The target is a universal stress protein family protein from Klebsormidium nitens.

Target sequence: MADAGISAHKEQEPEAAKSPPVQTPEQPHPASGQRFLCAIDGSEGSKAAFKFLLEKMVVAERGDSIVLFEACKQLSREPMEPESRFYPDLIFINDLQRKMVQEEEERRSRQQLQKLGELASAINVPCEVVVATGDPREVIPKFISEHPVEIVAVGSRGLGPMQRLFLGSVSSHLVHHLSVPVLVVSPPRAKP

Starting minibinder: MVELEVKNFEELRDLLINEWKEIKEKYGDEEVVINILEEDEKDYEPVLFIGKDGVALRVYQKKE

A model of the two together, with the target as the first chain:
Amino acid sequence: MADAGISAHKEQEPEAAKSPPVQTPEQPHPASGQRFLCAIDGSEGSKAAFKFLLEKMVVAERGDSIVLFEACKQLSREPMEPESRFYPDLIFINDLQRKMVQEEEERRSRQQLQKLGELASAINVPCEVVVATGDPREVIPKFISEHPVEIVAVGSRGLGPMQRLFLGSVSSHLVHHLSVPVLVVSPPRAKP
Amino acid sequence: MVELEVKNFEELRDLLINEWKEIKEKYGDEEVVINILEEDEKDYEPVLFIGKDGVALRVYQKKE
């Protein structure tokens, strides 16, 4: 009796929003594409690492993507060393001036990473630019713990006198502390 | 030292993504070198070190 005809639901049932928005819903499946991170510090080695990823590692048709990551140095209000070491450009008269320089450095870094990221756009590889302030040995692992990637690429300092694999302090730290492979890429050299 | 072979950089990528943990567990104290067999990519020296120093690939040197 009583209730069947009452279809108390019909007023609500809301085809009202029926543009069946087929759920942009869930994020892209991680298994359909691989996510890479490239640490950029402005050196030729770091740019070579990015170009290597684009040329040899990512496959746009698989949905691969890259994160370009740069750690900007936290500028200090007061230098910890006497300025007799000739770091006068790190001395700020007040905190407002320091913050303005910090923001400009971050903006400039982001702009440069976005320009570099155009190489990925040219081959239809999505590229996310991330600039974080802090020690790269701390900010990179933290980012990865929150935003997993499958492979990390970093640049090397080029060839040392020993020709052995030589890791700088950042790359050595990442190699030892990350749970994913770390590729250390040197810039191309002319055959001297 | 352990040598592994892959055909090209696509296989290198797949090995690193899909098999890295097995390789690290199996050869964790050994130096592992991965050779890429296709000749047109010999501008790179793909040496992977697996162990306390982690994994590294040296990418450099055009032969031209």

Every structure and binding outcome here is computed, and none has been checked by experiment.

We begin with two replacements in the binder, E41T and E64Q. The flag on this step is a possible no-op for predicted affinity. The binder's loop residue 41 gives up its salt bridge to target K56, and residue 64 no longer grazes target K191. The pose shifts, however, and binder E39 takes over the bridge, which may offset the losses. The starting design remains the current lead.

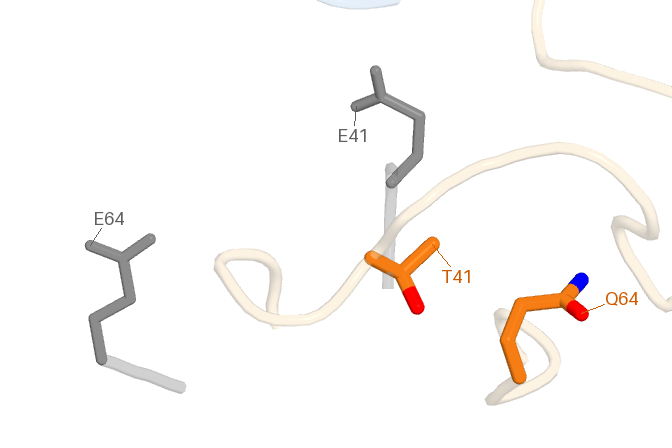
E41T and E64Q with the old binder laid onto the new pose, old side chains gray and new ones orange; target residues, blue in close-ups, are too distant to appear here. Each close-up shows one of several predicted models, with close polar atoms joined by dashes; the text follows the consensus of the predictions, so the two can differ.

When R58K and E64K are applied, predicted binding should stay about the same. On strand 4, the arginine only skims the target, while the lysine rests against target L159 and L165. Position 64 loses its faint touch on target K191. We keep neither replacement.

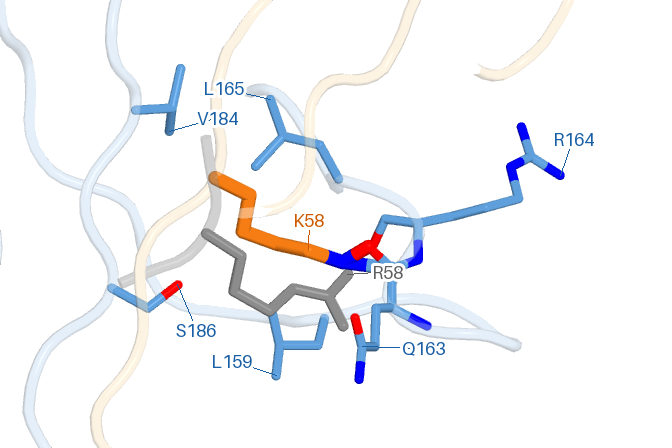
R58K beside target L159, R164, L165 and V184.

The sequence containing V59I and Y60W is predicted to bind about as tightly as the current lead. On strand 4, isoleucine keeps the valine's hydrophobic contacts with target F52 and V185, but the backbone hydrogen bond to target S186 goes. The tyrosine lies against that same serine, whereas the larger tryptophan only brushes the surface. The extra bulk seems to buy nothing, so we leave it.

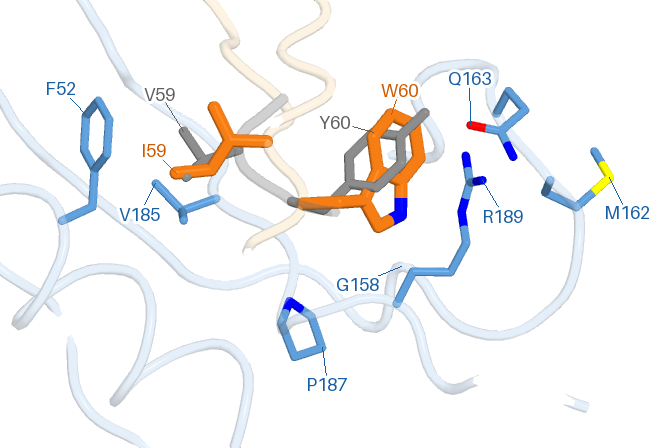
V59I and Y60W among target F52, M162, V185, P187 and R189.

With F49G and K62E, the modelled binder grips the target about the same. Glycine removes the strand 3 ring that meets target L165, while the new loop glutamate reaches target R189 and K191, whose positive charge suits it. A loss and a gain may be cancelling, and the current lead stands.

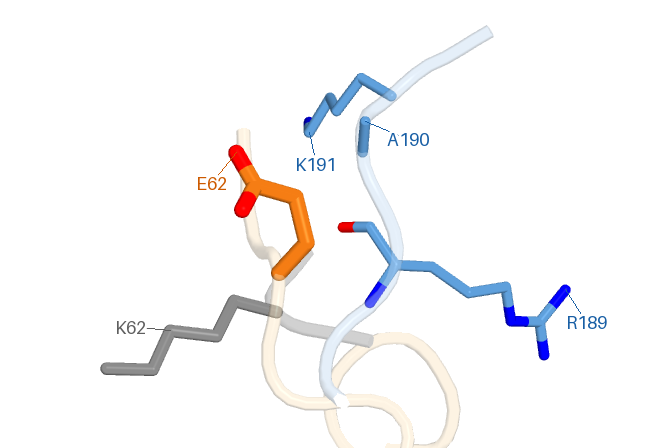
K62E near target R189, A190 and K191.

Next come Q61L and E64M, and the prediction flags little change in affinity. Leucine on strand 4 trades glancing contacts with target P188 and R189 for the nonpolar A48 and V185, and the loop methionine settles on target P188. These look like reasonable hydrophobic matches, yet they bring no evident benefit and are not carried forward.

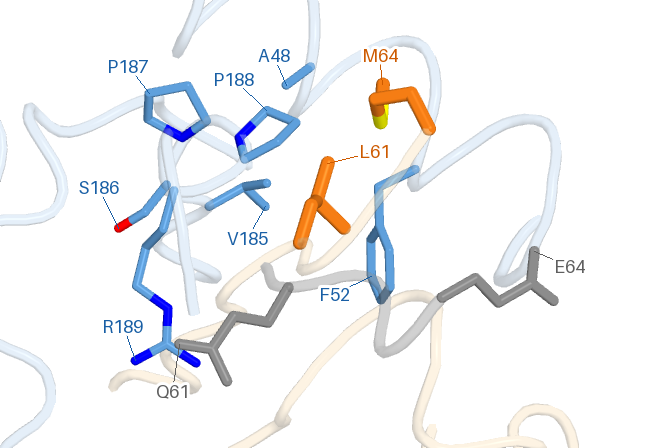
Q61L and E64M with target A48, F52, V185 and P188.

When we apply R13E and Y60E, binding is expected to weaken. In the current lead, R13 on helix 1 lies against target F36, M57 and R62, hydrogen-bonds to the M57 backbone, and forms a salt bridge with target D64. Binder Y60 rests on target S186. The variant cannot be placed reliably, so we have no new contacts to read. Reversing the charge beside target D64 is a plausible cause, and we discard the pair.

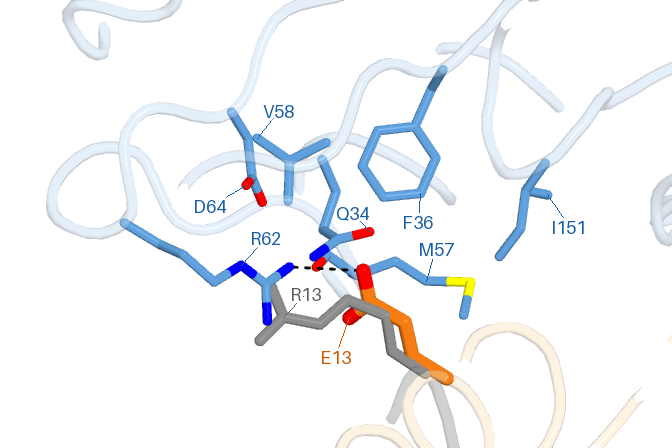
R13E amid target F36, M57, R62 and D64.

The sequence containing R13V and Y60L is predicted to bind more loosely than the current lead. Again its placement is uncertain. Valine adds no repelling charge, but it cannot supply the arginine's salt bridge or side-chain hydrogen bond. That hints that those interactions matter, although binder Y60 changes too. Neither replacement stays.

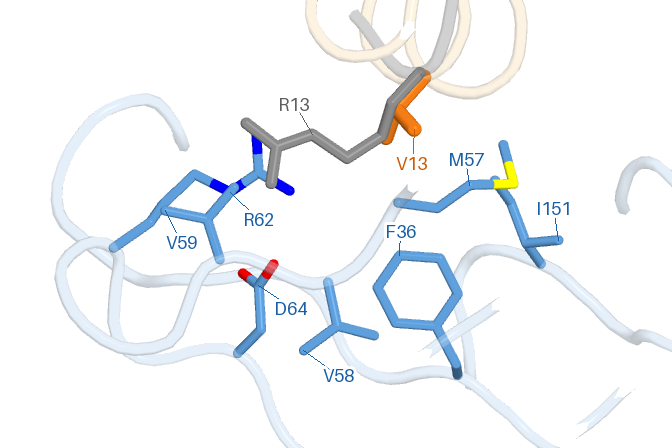
R13V amid target F36, M57, D64 and I151.

With F49M and R58F, the binder is predicted to grip the target better. Methionine on strand 3 keeps the contact with target L165. On strand 4, the arginine's light touches around target Q163 to L165, V184 and S186 shrink to a light touch on V184. These contacts don't explain the gain, though removing a positive charge near target R164 may help. The pair becomes the current lead.

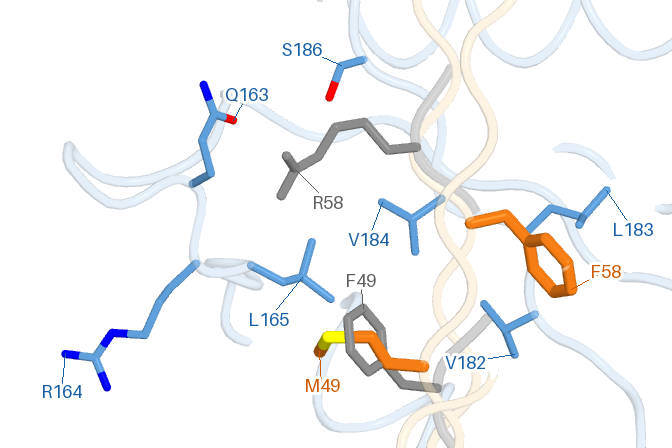
F49M and R58F beside target R164, L165, V182 and V184.

The flag on F9I and K21A is a possible loss of predicted affinity. Both sit on helix 1, where position 21 has no lasting contact before or after. Isoleucine at 9 still meets target F52 and K56, but the pose shifts. Perhaps a flat ring fits against F52 better than a branched side chain does. We keep the current lead.

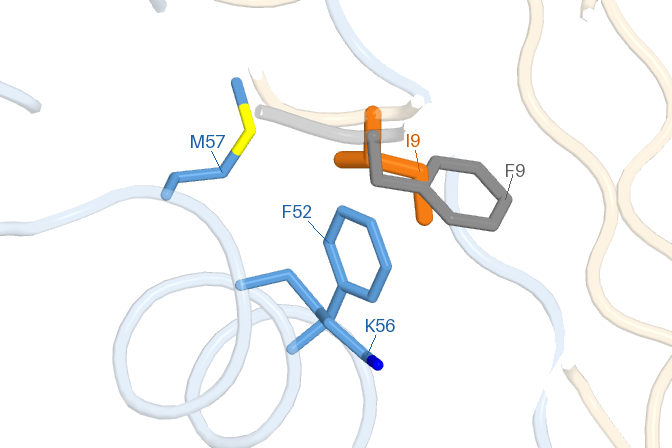
F9I with target F52, K56 and M57, the old binder laid onto the new pose.

When G51F and Q61E are applied, predicted binding should strengthen greatly. The glycine on strand 3 offers the target no steady contact, whereas phenylalanine reaches target L167, V175 and H176. On strand 4, position 61 loosens its contact with target P188. Covering a fresh, largely hydrophobic patch is the likelier explanation, though this step doesn't separate the replacements. Both go into the current lead.

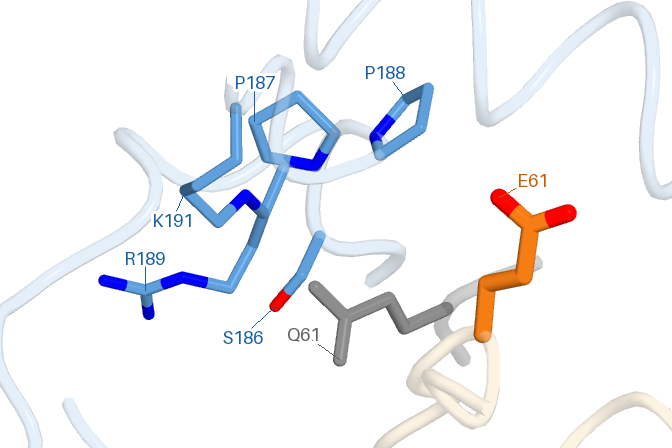
Q61E near target S186, P188, R189 and K191.

The sequence containing F9A and V55Y is predicted to bind far more loosely. Alanine on helix 1 still touches target K56 but loses F52. On strand 4, the valine sits against target P181 and shares a backbone hydrogen bond with V182; tyrosine gives up both and lies against target L178 and S179. Either the lost ring or the disturbed strand pairing could be responsible, and we drop both replacements.

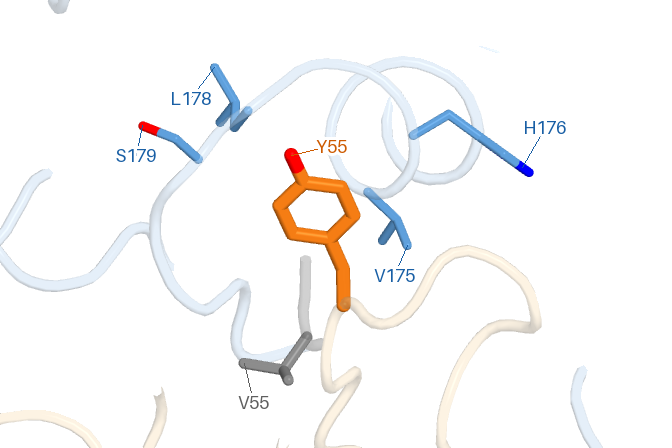
V55Y with target V175, H176, L178 and S179, the old binder laid onto the new pose.

With E31D and A56G, the modelled grip is far worse. Aspartate on strand 2 gains a salt bridge to target R164. Glycine on strand 4 loses the alanine's slight contacts with target V175 and V184, and binder F51 comes away from target L167. Glycine tends to destabilize strands, so it may be loosening this one. The current lead is unchanged.

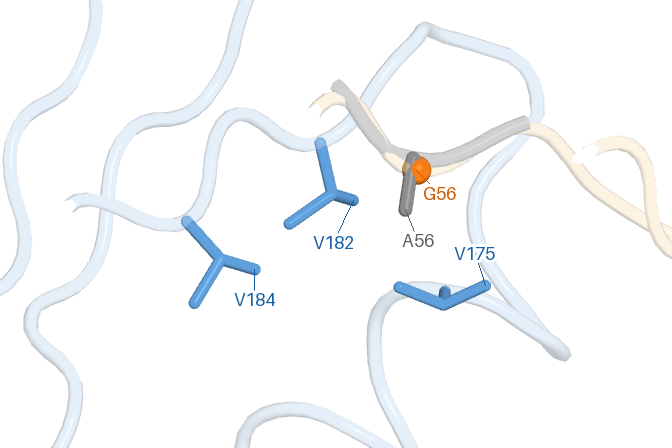
A56G facing target V175, V182 and V184.

For E10L and E45D, the prediction flags a possible no-op for affinity. Leucine on helix 1 stays against target V59 and exchanges the salt bridge to target R62 for simple packing. Aspartate on strand 3 picks up a bridge to target R164, while binder D40 and D43 lose their polar links to target K56. The trades may balance, and we adopt neither replacement.

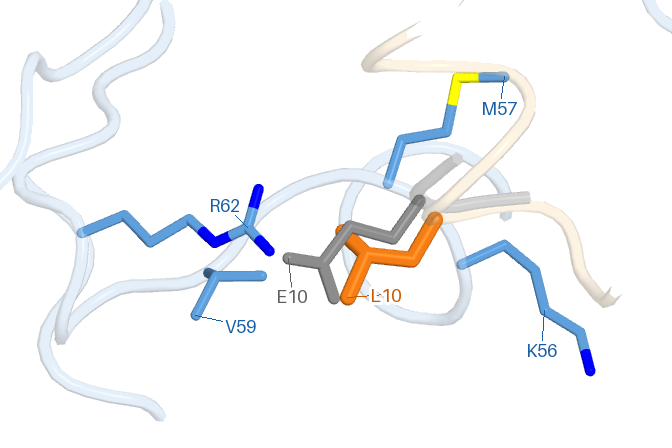
E10L beside target K56, M57, V59 and R62.

When E10V and D29N are applied, binding is expected to strengthen. Valine also keeps target V59 and gives up the R62 bridge, and binder F9 now reaches target M57. Loop position 29 makes no steady contact either way. Since the leucine step brings no gain, compact size may matter at position 10, but the accompanying replacements differ. This design becomes the current lead.

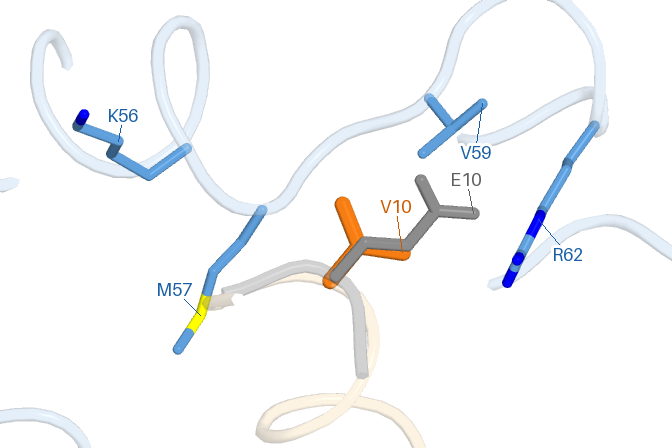
E10V beside target K56, M57, V59 and R62.

The sequence containing R13E and W20F, both on helix 1, is predicted to bind much more loosely. Glutamate still touches target F36 and M57 and even bridges to R62, but it loses the hydrogen bond to the M57 backbone and puts negative charge beside target D64. Binder W20 spans target S179, V180 and P181, whereas phenylalanine reaches only P181. Both replacements may contribute, and neither is kept.

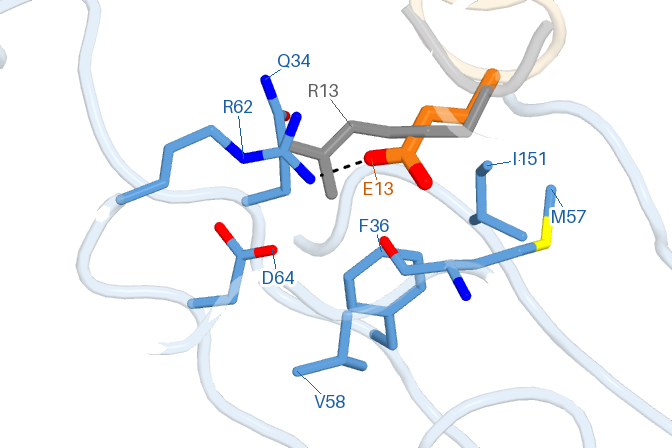
R13E among target F36, M57, R62 and D64.

With F58V and Y60F, the binder's predicted grip is about the same. In the current lead, F58 on strand 4 now lies against target L165, F166, L167 and V184; valine merely grazes V184 and S186. Removing the hydroxyl of binder Y60 costs hydrogen bonds to the backbone of target R164 and L165, though the ring still meets S186. A new backbone hydrogen bond from binder E61 to target S186 may compensate. We stay with the current lead.

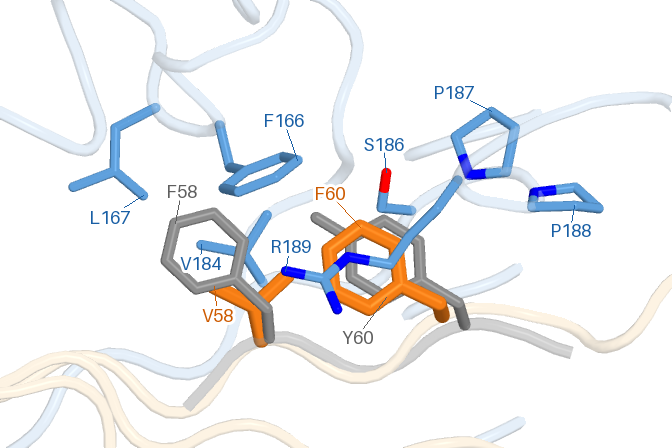
F58V and Y60F with target F166, L167, V184, S186 and R189.

The flag on D53H and V55F is a possible large loss of predicted affinity. Loop position 53 touches target H176 before and after. Phenylalanine at 55 keeps target P181 but loses the backbone hydrogen bond to V182, just as tyrosine does. That suggests a large ring here disrupts strand pairing, although neither aromatic is tested alone. We set this pair aside.

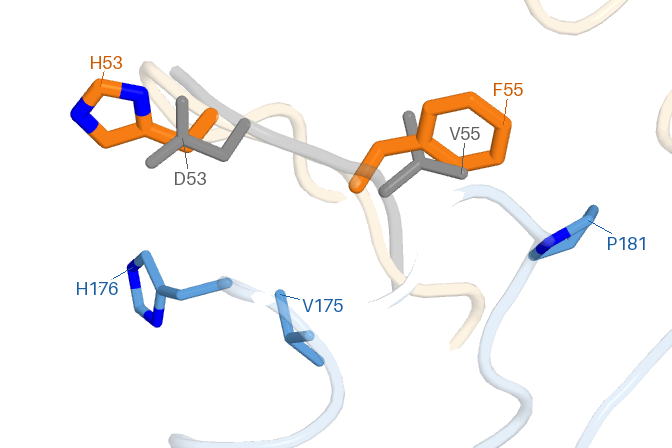
D53H and V55F near target V175, H176 and P181.

The best design overall therefore carries E10V, D29N, F49M, G51F, R58F and Q61E. Its interface is modelled with confidence, and it is predicted to bind far better than the start.

Final sequence: MVELEVKNFVELRDLLINEWKEIKEKYGNEEVVINILEEDEKDYEPVLMIFKDGVALFVYEKKE

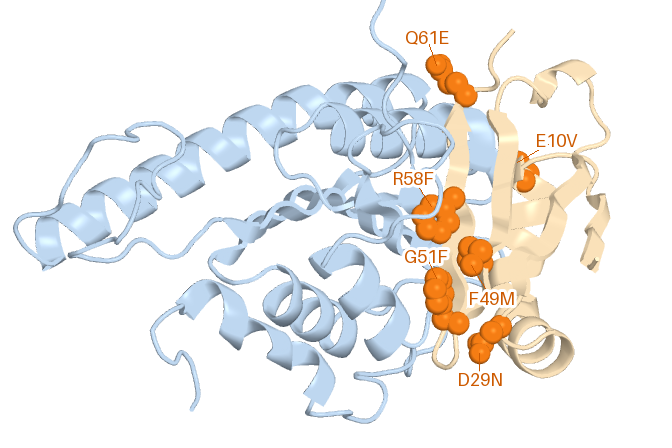
The whole final complex, with the target pale blue, the binder pale orange and the side chains that differ from the start as orange spheres.

So what does this target want? The predictions favor a binder whose strand 4 pairs backbone to backbone with target V182, V184 and S186, using binder V55, L57 and V59. Alongside it, they favor a large hydrophobic side chain at binder position 51, covering target L167, V175 and H176. Binder M49 and F58 cover the area around target L165, though positions 49 and 58 appear more tolerant of change.

On helix 1, the predictions favor an aromatic ring at 9 against target F52, a compact nonpolar residue at 10 against target V59, arginine at 13 to engage target M57 and D64, and tryptophan at 20 across target S179 to P181.

Because the replacements come in pairs, each preference is an inference. With that caution, the predictions argue against losing the ring at binder position 9, replacing the arginine at 13, shrinking the tryptophan at 20, or disturbing the paired strand with an aromatic at 55 or glycine at 56.